Designing a minibinder against a MaoC family dehydratase

The target was the MaoC family dehydratase from Parapedobacter lycopersici: MVVITNFEEYKSYEGKVVGLSDWHRIDQQQINTFADATLDHQWIHVDKERAKNEGPFKSTIAHGYLTLALIPYLWKQIADIRNVKMEINYGIENLKFGQPVLVDNEVQLQAKVQSITNLRGTVKAVIQATLLIRDNAKPAYVGDVVFLYHFN

The starting design was a minibinder of 91 residues: GDEDEEEIKKYPPELRKEARKLAKKALKKVVKVKNASGKLYYYFEVEYEKDGEEDEGYFAEPIDEDDDDDEESEEKVLKKFIKAILKWIAQ

All structures and binding effects here were model predictions, and experiments might show something different.

1. The first round tried Phe59→Leu in the binder's third strand. Predicted binding was essentially unchanged, and the starting design remained the template, the best design so far. Phenylalanine had rested against target Ala137, and leucine did the same, suggesting that this contact did not need an aromatic ring. Elsewhere, binder Ser37 and Tyr41 gained hydrogen bonds to target Asp22 and Trp23 respectively, while binder Lys87 lost its salt bridge to target Asp135.

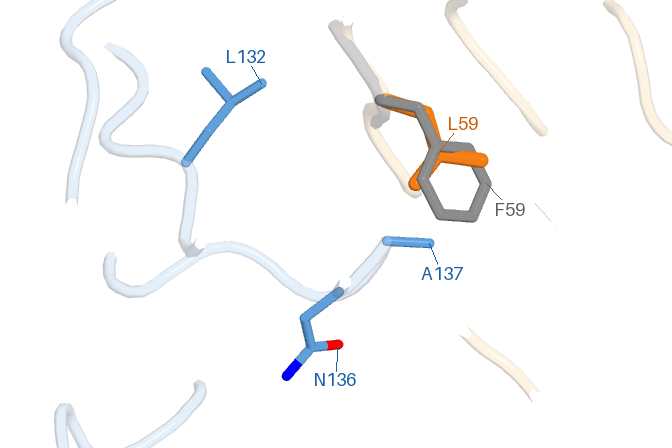
Phe59→Leu, with the old side chain in gray, the new one in orange, and target Leu132, Asn136 and Ala137 in blue. In every panel, a dashed line is a polar contact in that particular model; the text counts only contacts that most of the models share.

2. One position along, Ala60→Val was computed to be strongly unfavorable and was discarded. Alanine had only brushed target Leu20, Trp23, Gln108 and Leu132, but with valine the binder could no longer be placed reliably on the target. A plausible reading was that these residues left room for a methyl group and too little for a branched side chain.

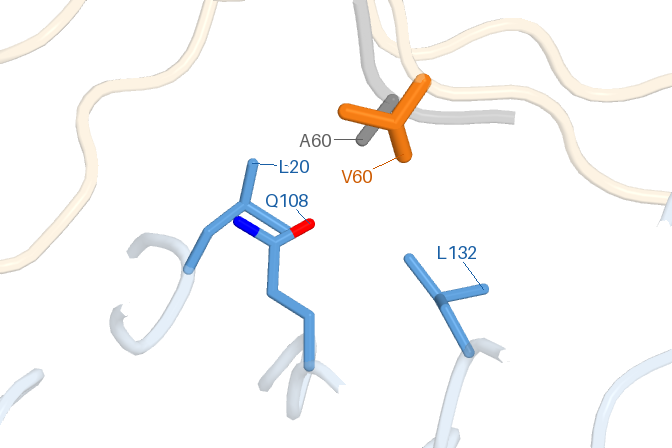
Ala60→Val, shown with target Leu20, Gln108 and Leu132.

3. Asn35→Thr, in the binder's first strand, greatly reduced predicted binding, so the template stood. Asparagine had leaned on target Leu20 while hydrogen bonding to target Asp22. The threonine variant gave no dependable bound arrangement to inspect. Being shorter and branched near the backbone, threonine may have been unable to serve both partners at once.

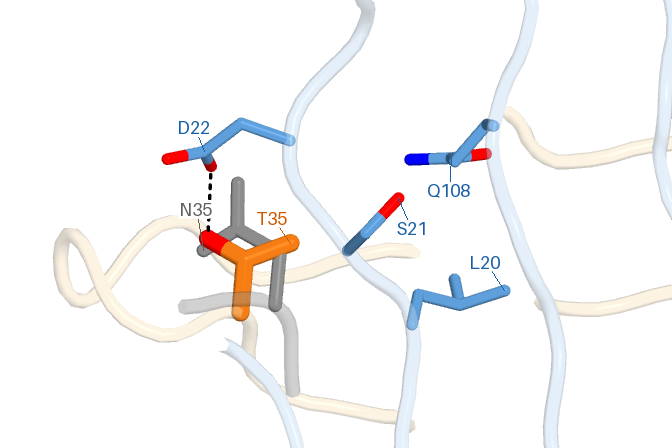
Asn35→Thr, alongside target Leu20, Ser21, Asp22 and Gln108.

4. At the same position, Asn35→Ser had a negative predicted effect, though less severe than threonine's, and was also dropped. Serine preserved both the contact with target Leu20 and the hydrogen bond to target Asp22, and binder Ser37 even gained bonds to that aspartate. The contacts therefore did not explain the loss. Taken together, the two replacements suggested that asparagine's longer amide fitted better than a short hydroxyl side chain.

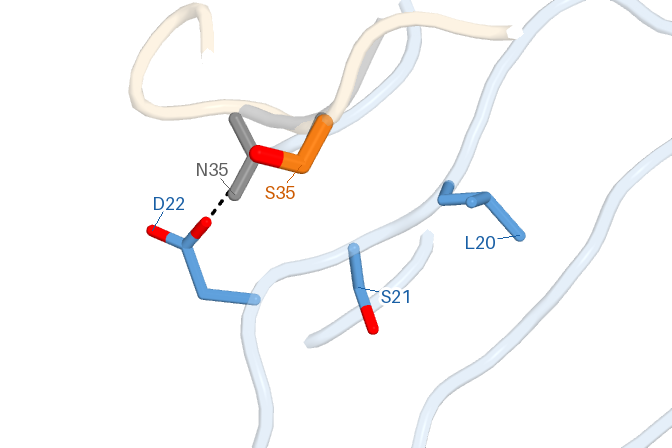
Asn35→Ser, with target Leu20, Ser21 and Asp22.

5. Gln91→Lys, at the binder's C-terminus, left predicted binding about where it was and was not adopted. Glutamine had grazed target Asp135, and lysine made similarly faint contact with target Arg134 and Asp135. A positive charge near an aspartate can form a salt bridge, but none appeared, perhaps because the chain end was loosely held.

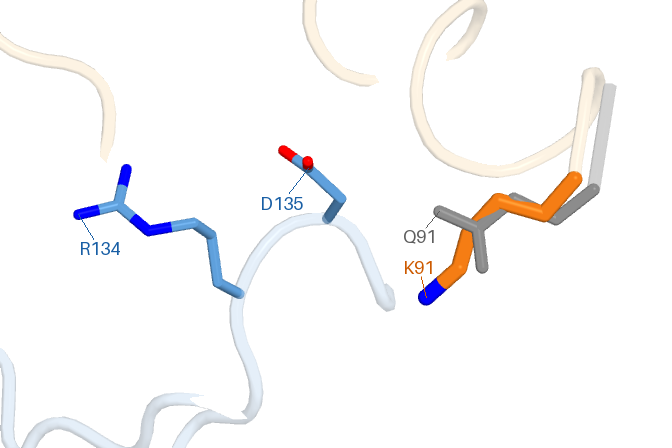
Gln91→Lys, near target Arg134 and Asp135.

6. Glu56→Ile, in the binder's third strand, improved predicted binding, and this design became the template. Glutamate had only skimmed target Pro139, and isoleucine lay just as lightly against target Ala137 and Lys138. Elsewhere, binder Ala36 and Ser37 gained hydrogen bonds to target Asp22, while binder Tyr58 lost its packing against target Leu132. Like charges also separated: binder Lys50 from target Lys138, and binder Glu61 from target Asp135. Isoleucine favors strands and may have helped the sheet settle, although the cause stayed uncertain, since the Ser37 bonds had appeared earlier without a net benefit.

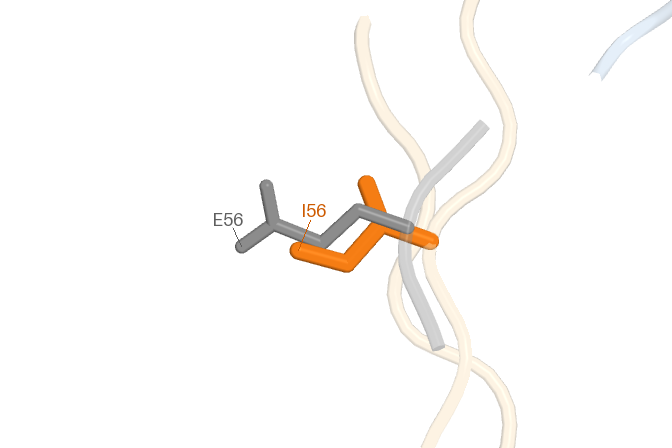
Glu56→Ile, with no target residue close enough to be drawn.

7. On the Ile56 template, Val33→Glu in the first strand had a strongly negative predicted effect and was rejected. Valine had nestled against target Val17 and Leu20, whereas the glutamate variant yielded no trustworthy model of the complex. The likely difficulty was the cost of stripping water from a carboxylate and setting it against hydrocarbon side chains that offered nothing in return.

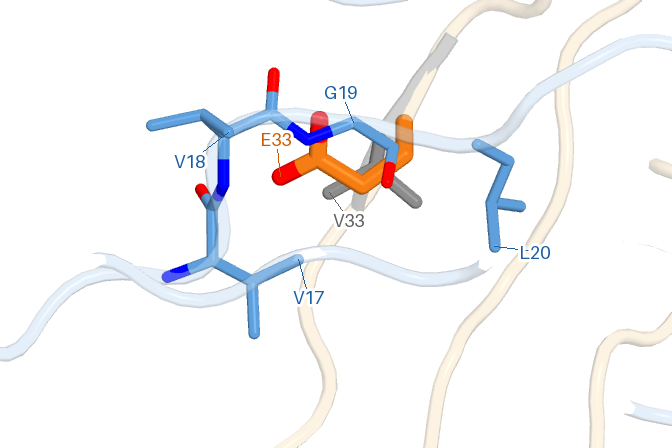
Val33→Glu, beside target Val17, Val18, Gly19 and Leu20.

8. Ala36→Arg, in the loop after the binder's first strand, was computed to be roughly neutral, and alanine stayed. Its backbone had hydrogen bonded to target Leu20 and Asp22, and it had touched target Gln77. Arginine retained the Asp22 bond and the Gln77 contact and added packing against Asp22, but gave up the bond to Leu20. The gain and the loss may have offset each other.

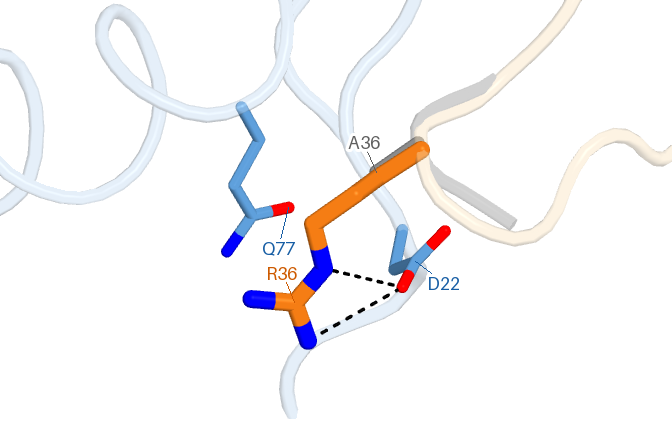
Ala36→Arg, with target Asp22 and Gln77.

9. Lys9→Glu reversed a charge in the binder's first helix, with no appreciable predicted effect, and the template was retained. Neither side chain made lasting contact with the target, which probably explained why so large a chemical change mattered so little.

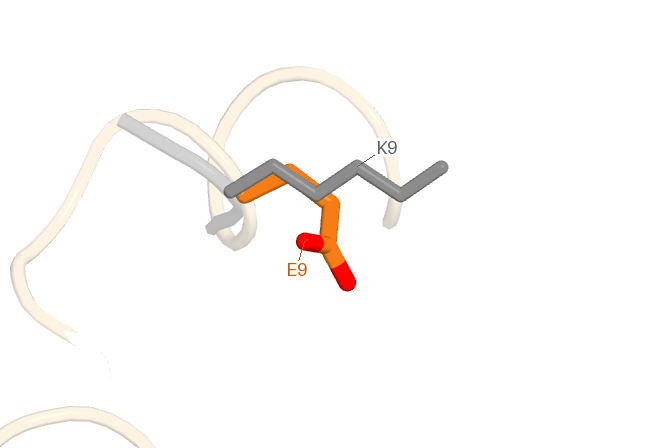
Lys9→Glu, with no target residue near enough to appear.

10. With Lys34→Arg in the binder's first strand, predicted binding was about the same, so lysine was kept. Its backbone had been hydrogen bonded to that of target Leu20. Arginine lost this bond and made only glancing contact with target Gly19 and Leu20, while binder Asn35 gained packing against target Asp22. The strand apparently tolerated some local loosening while its neighboring contacts held.

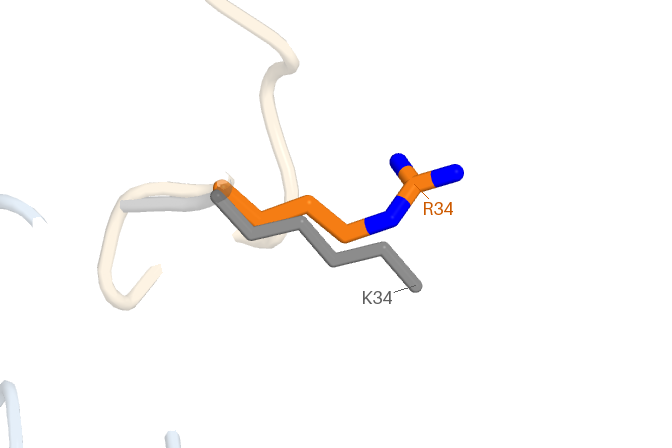
Lys34→Arg, with no target residue within drawing range.

11. Glu45→His, in the binder's second strand, sharply reduced predicted binding and was set aside. Glutamate had made no persistent contact with the target, yet the histidine variant had no reliable placement, so the contacts offered no explanation. Glutamate may have supported the binder's own sheet or its charge balance, but that remained conjecture.

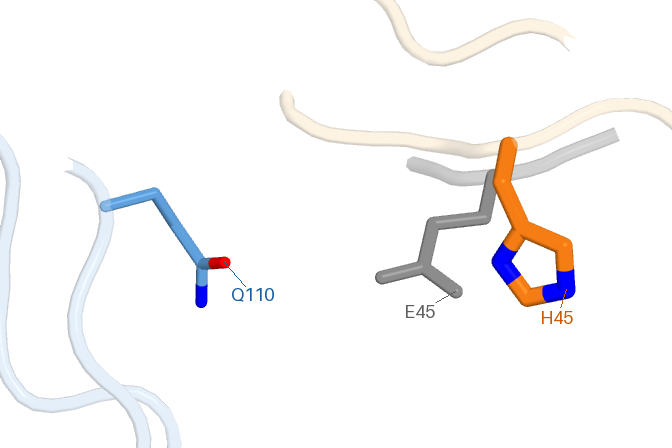
Glu45→His, shown with target Gln110.

12. Back in the first strand, Lys34→Glu was computed to make little difference and was not carried forward. Glutamate maintained the main-chain hydrogen bond to target Leu20 despite its opposite charge. With lysine, arginine and glutamate all faring alike, the side chain's charge seemed unimportant here, in contrast to the demanding binder positions on either side.

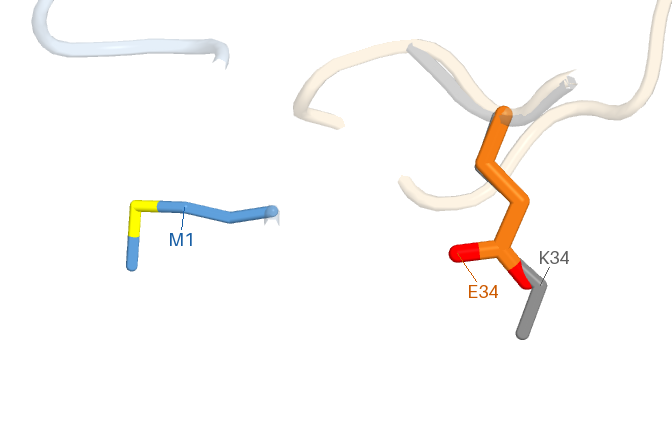
Lys34→Glu, shown with target Met1.

13. The predicted effect of Val33→Asn, next door, was strongly negative, and valine remained. Asparagine hydrogen bonded to the backbone of target Val17 and Val18 and lay against target Gly19, but valine's packing against Val17 and Leu20 was gone. Binder Lys34 and Ala36 also lost their backbone bonds to target Leu20. Since charged and neutral polar replacements had both fared badly, this position appeared to need a hydrophobic side chain to keep the strand seated.

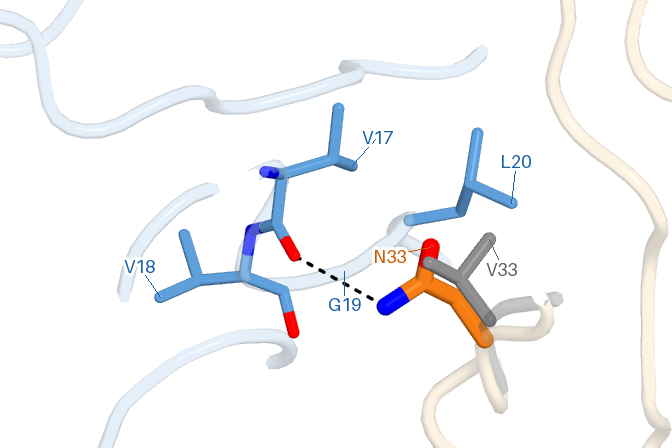
Val33→Asn, alongside target Val17, Val18, Gly19 and Leu20.

14. Tyr41→His, in the binder's second strand, left predicted binding practically unchanged, and the template kept its tyrosine. Both rings rested on target Leu20. With histidine, binder Ala60 also packed against that leucine, and binder Ala36 against target Asp22. A smaller, more polar ring thus seemed adequate here without offering an advantage.

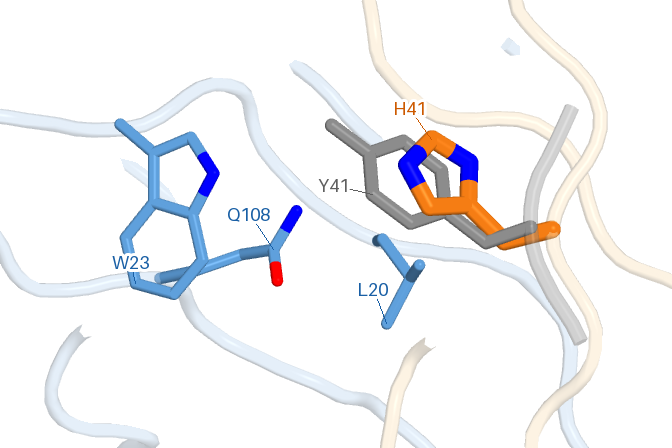
Tyr41→His, with target Leu20, Trp23 and Gln108.

15. Ala36→Gly, in the loop after the first strand, was computed to be favorable and entered the template. Glycine gave up alanine's contact with target Gln77 but preserved the backbone hydrogen bonds to target Leu20 and Asp22. No added contact accounted for the improvement. Glycine can adopt backbone angles that are costly for both alanine and arginine, so it may have let the loop make these bonds with less strain.

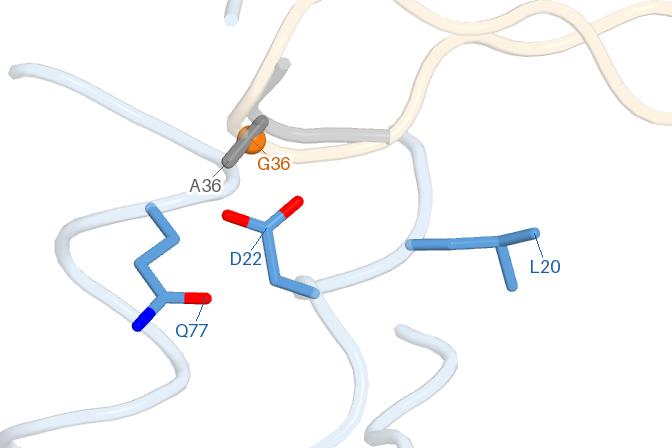
Ala36→Gly, beside target Leu20, Asp22 and Gln77.

The best design overall carried Glu56→Ile/Ala36→Gly. Its predicted binding was greatly improved over the start, and its interface was modelled with confidence. Its sequence was: GDEDEEEIKKYPPELRKEARKLAKKALKKVVKVKNGSGKLYYYFEVEYEKDGEEDIGYFAEPIDEDDDDDEESEEKVLKKFIKAILKWIAQ

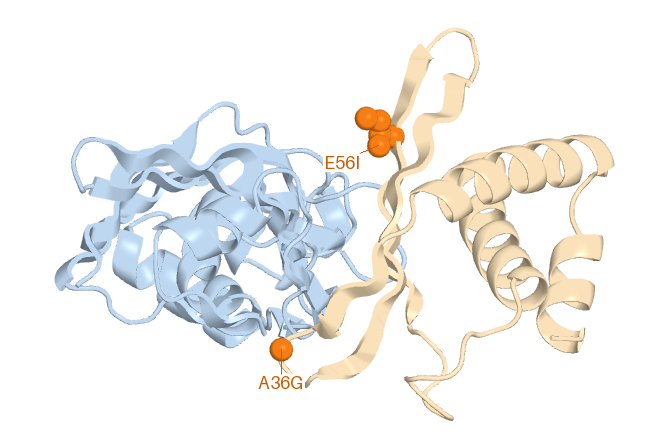
The whole final complex, with the target in pale blue, the binder in pale orange, and the side chains that differ from the start as orange spheres.

The predictions favored a binder whose first strand and following loop ran along target Val17 to Asp22. Binder Lys34 and Gly36 paired with the backbone of target Leu20, while binder Asn35, Gly36 and Ser37 hydrogen bonded to target Asp22. Along this stretch of the binder, the preferred residues were hydrophobic valine at 33, asparagine at 35 and flexible glycine at 36, with either charge accepted at 34.

Across the rest of the binder's sheet, the predictions favored small alanine at 60, glutamate at 45 and isoleucine at 56, although none made substantial direct contact. Position 41 accepted either ring tried against target Leu20, and position 59 either hydrophobic side chain against target Ala137. Other modelled contacts were never tested by replacement: binder Tyr43 met target Val17 and Gln110, binder Asp55 formed a salt bridge with target Lys138, and binder Trp88 rested on target Ala137. Binder Tyr58, also untested, covered target Thr130, Pro139 and Val142 and paired with the backbone of target Ala137.

The predictions argued against polar or charged residues at binder position 33, short hydroxyl side chains at 35, histidine at 45 and added bulk at 60. They also gave no reason to chase extra hydrogen bonds at the expense of hydrophobic packing and backbone pairing around target Leu20.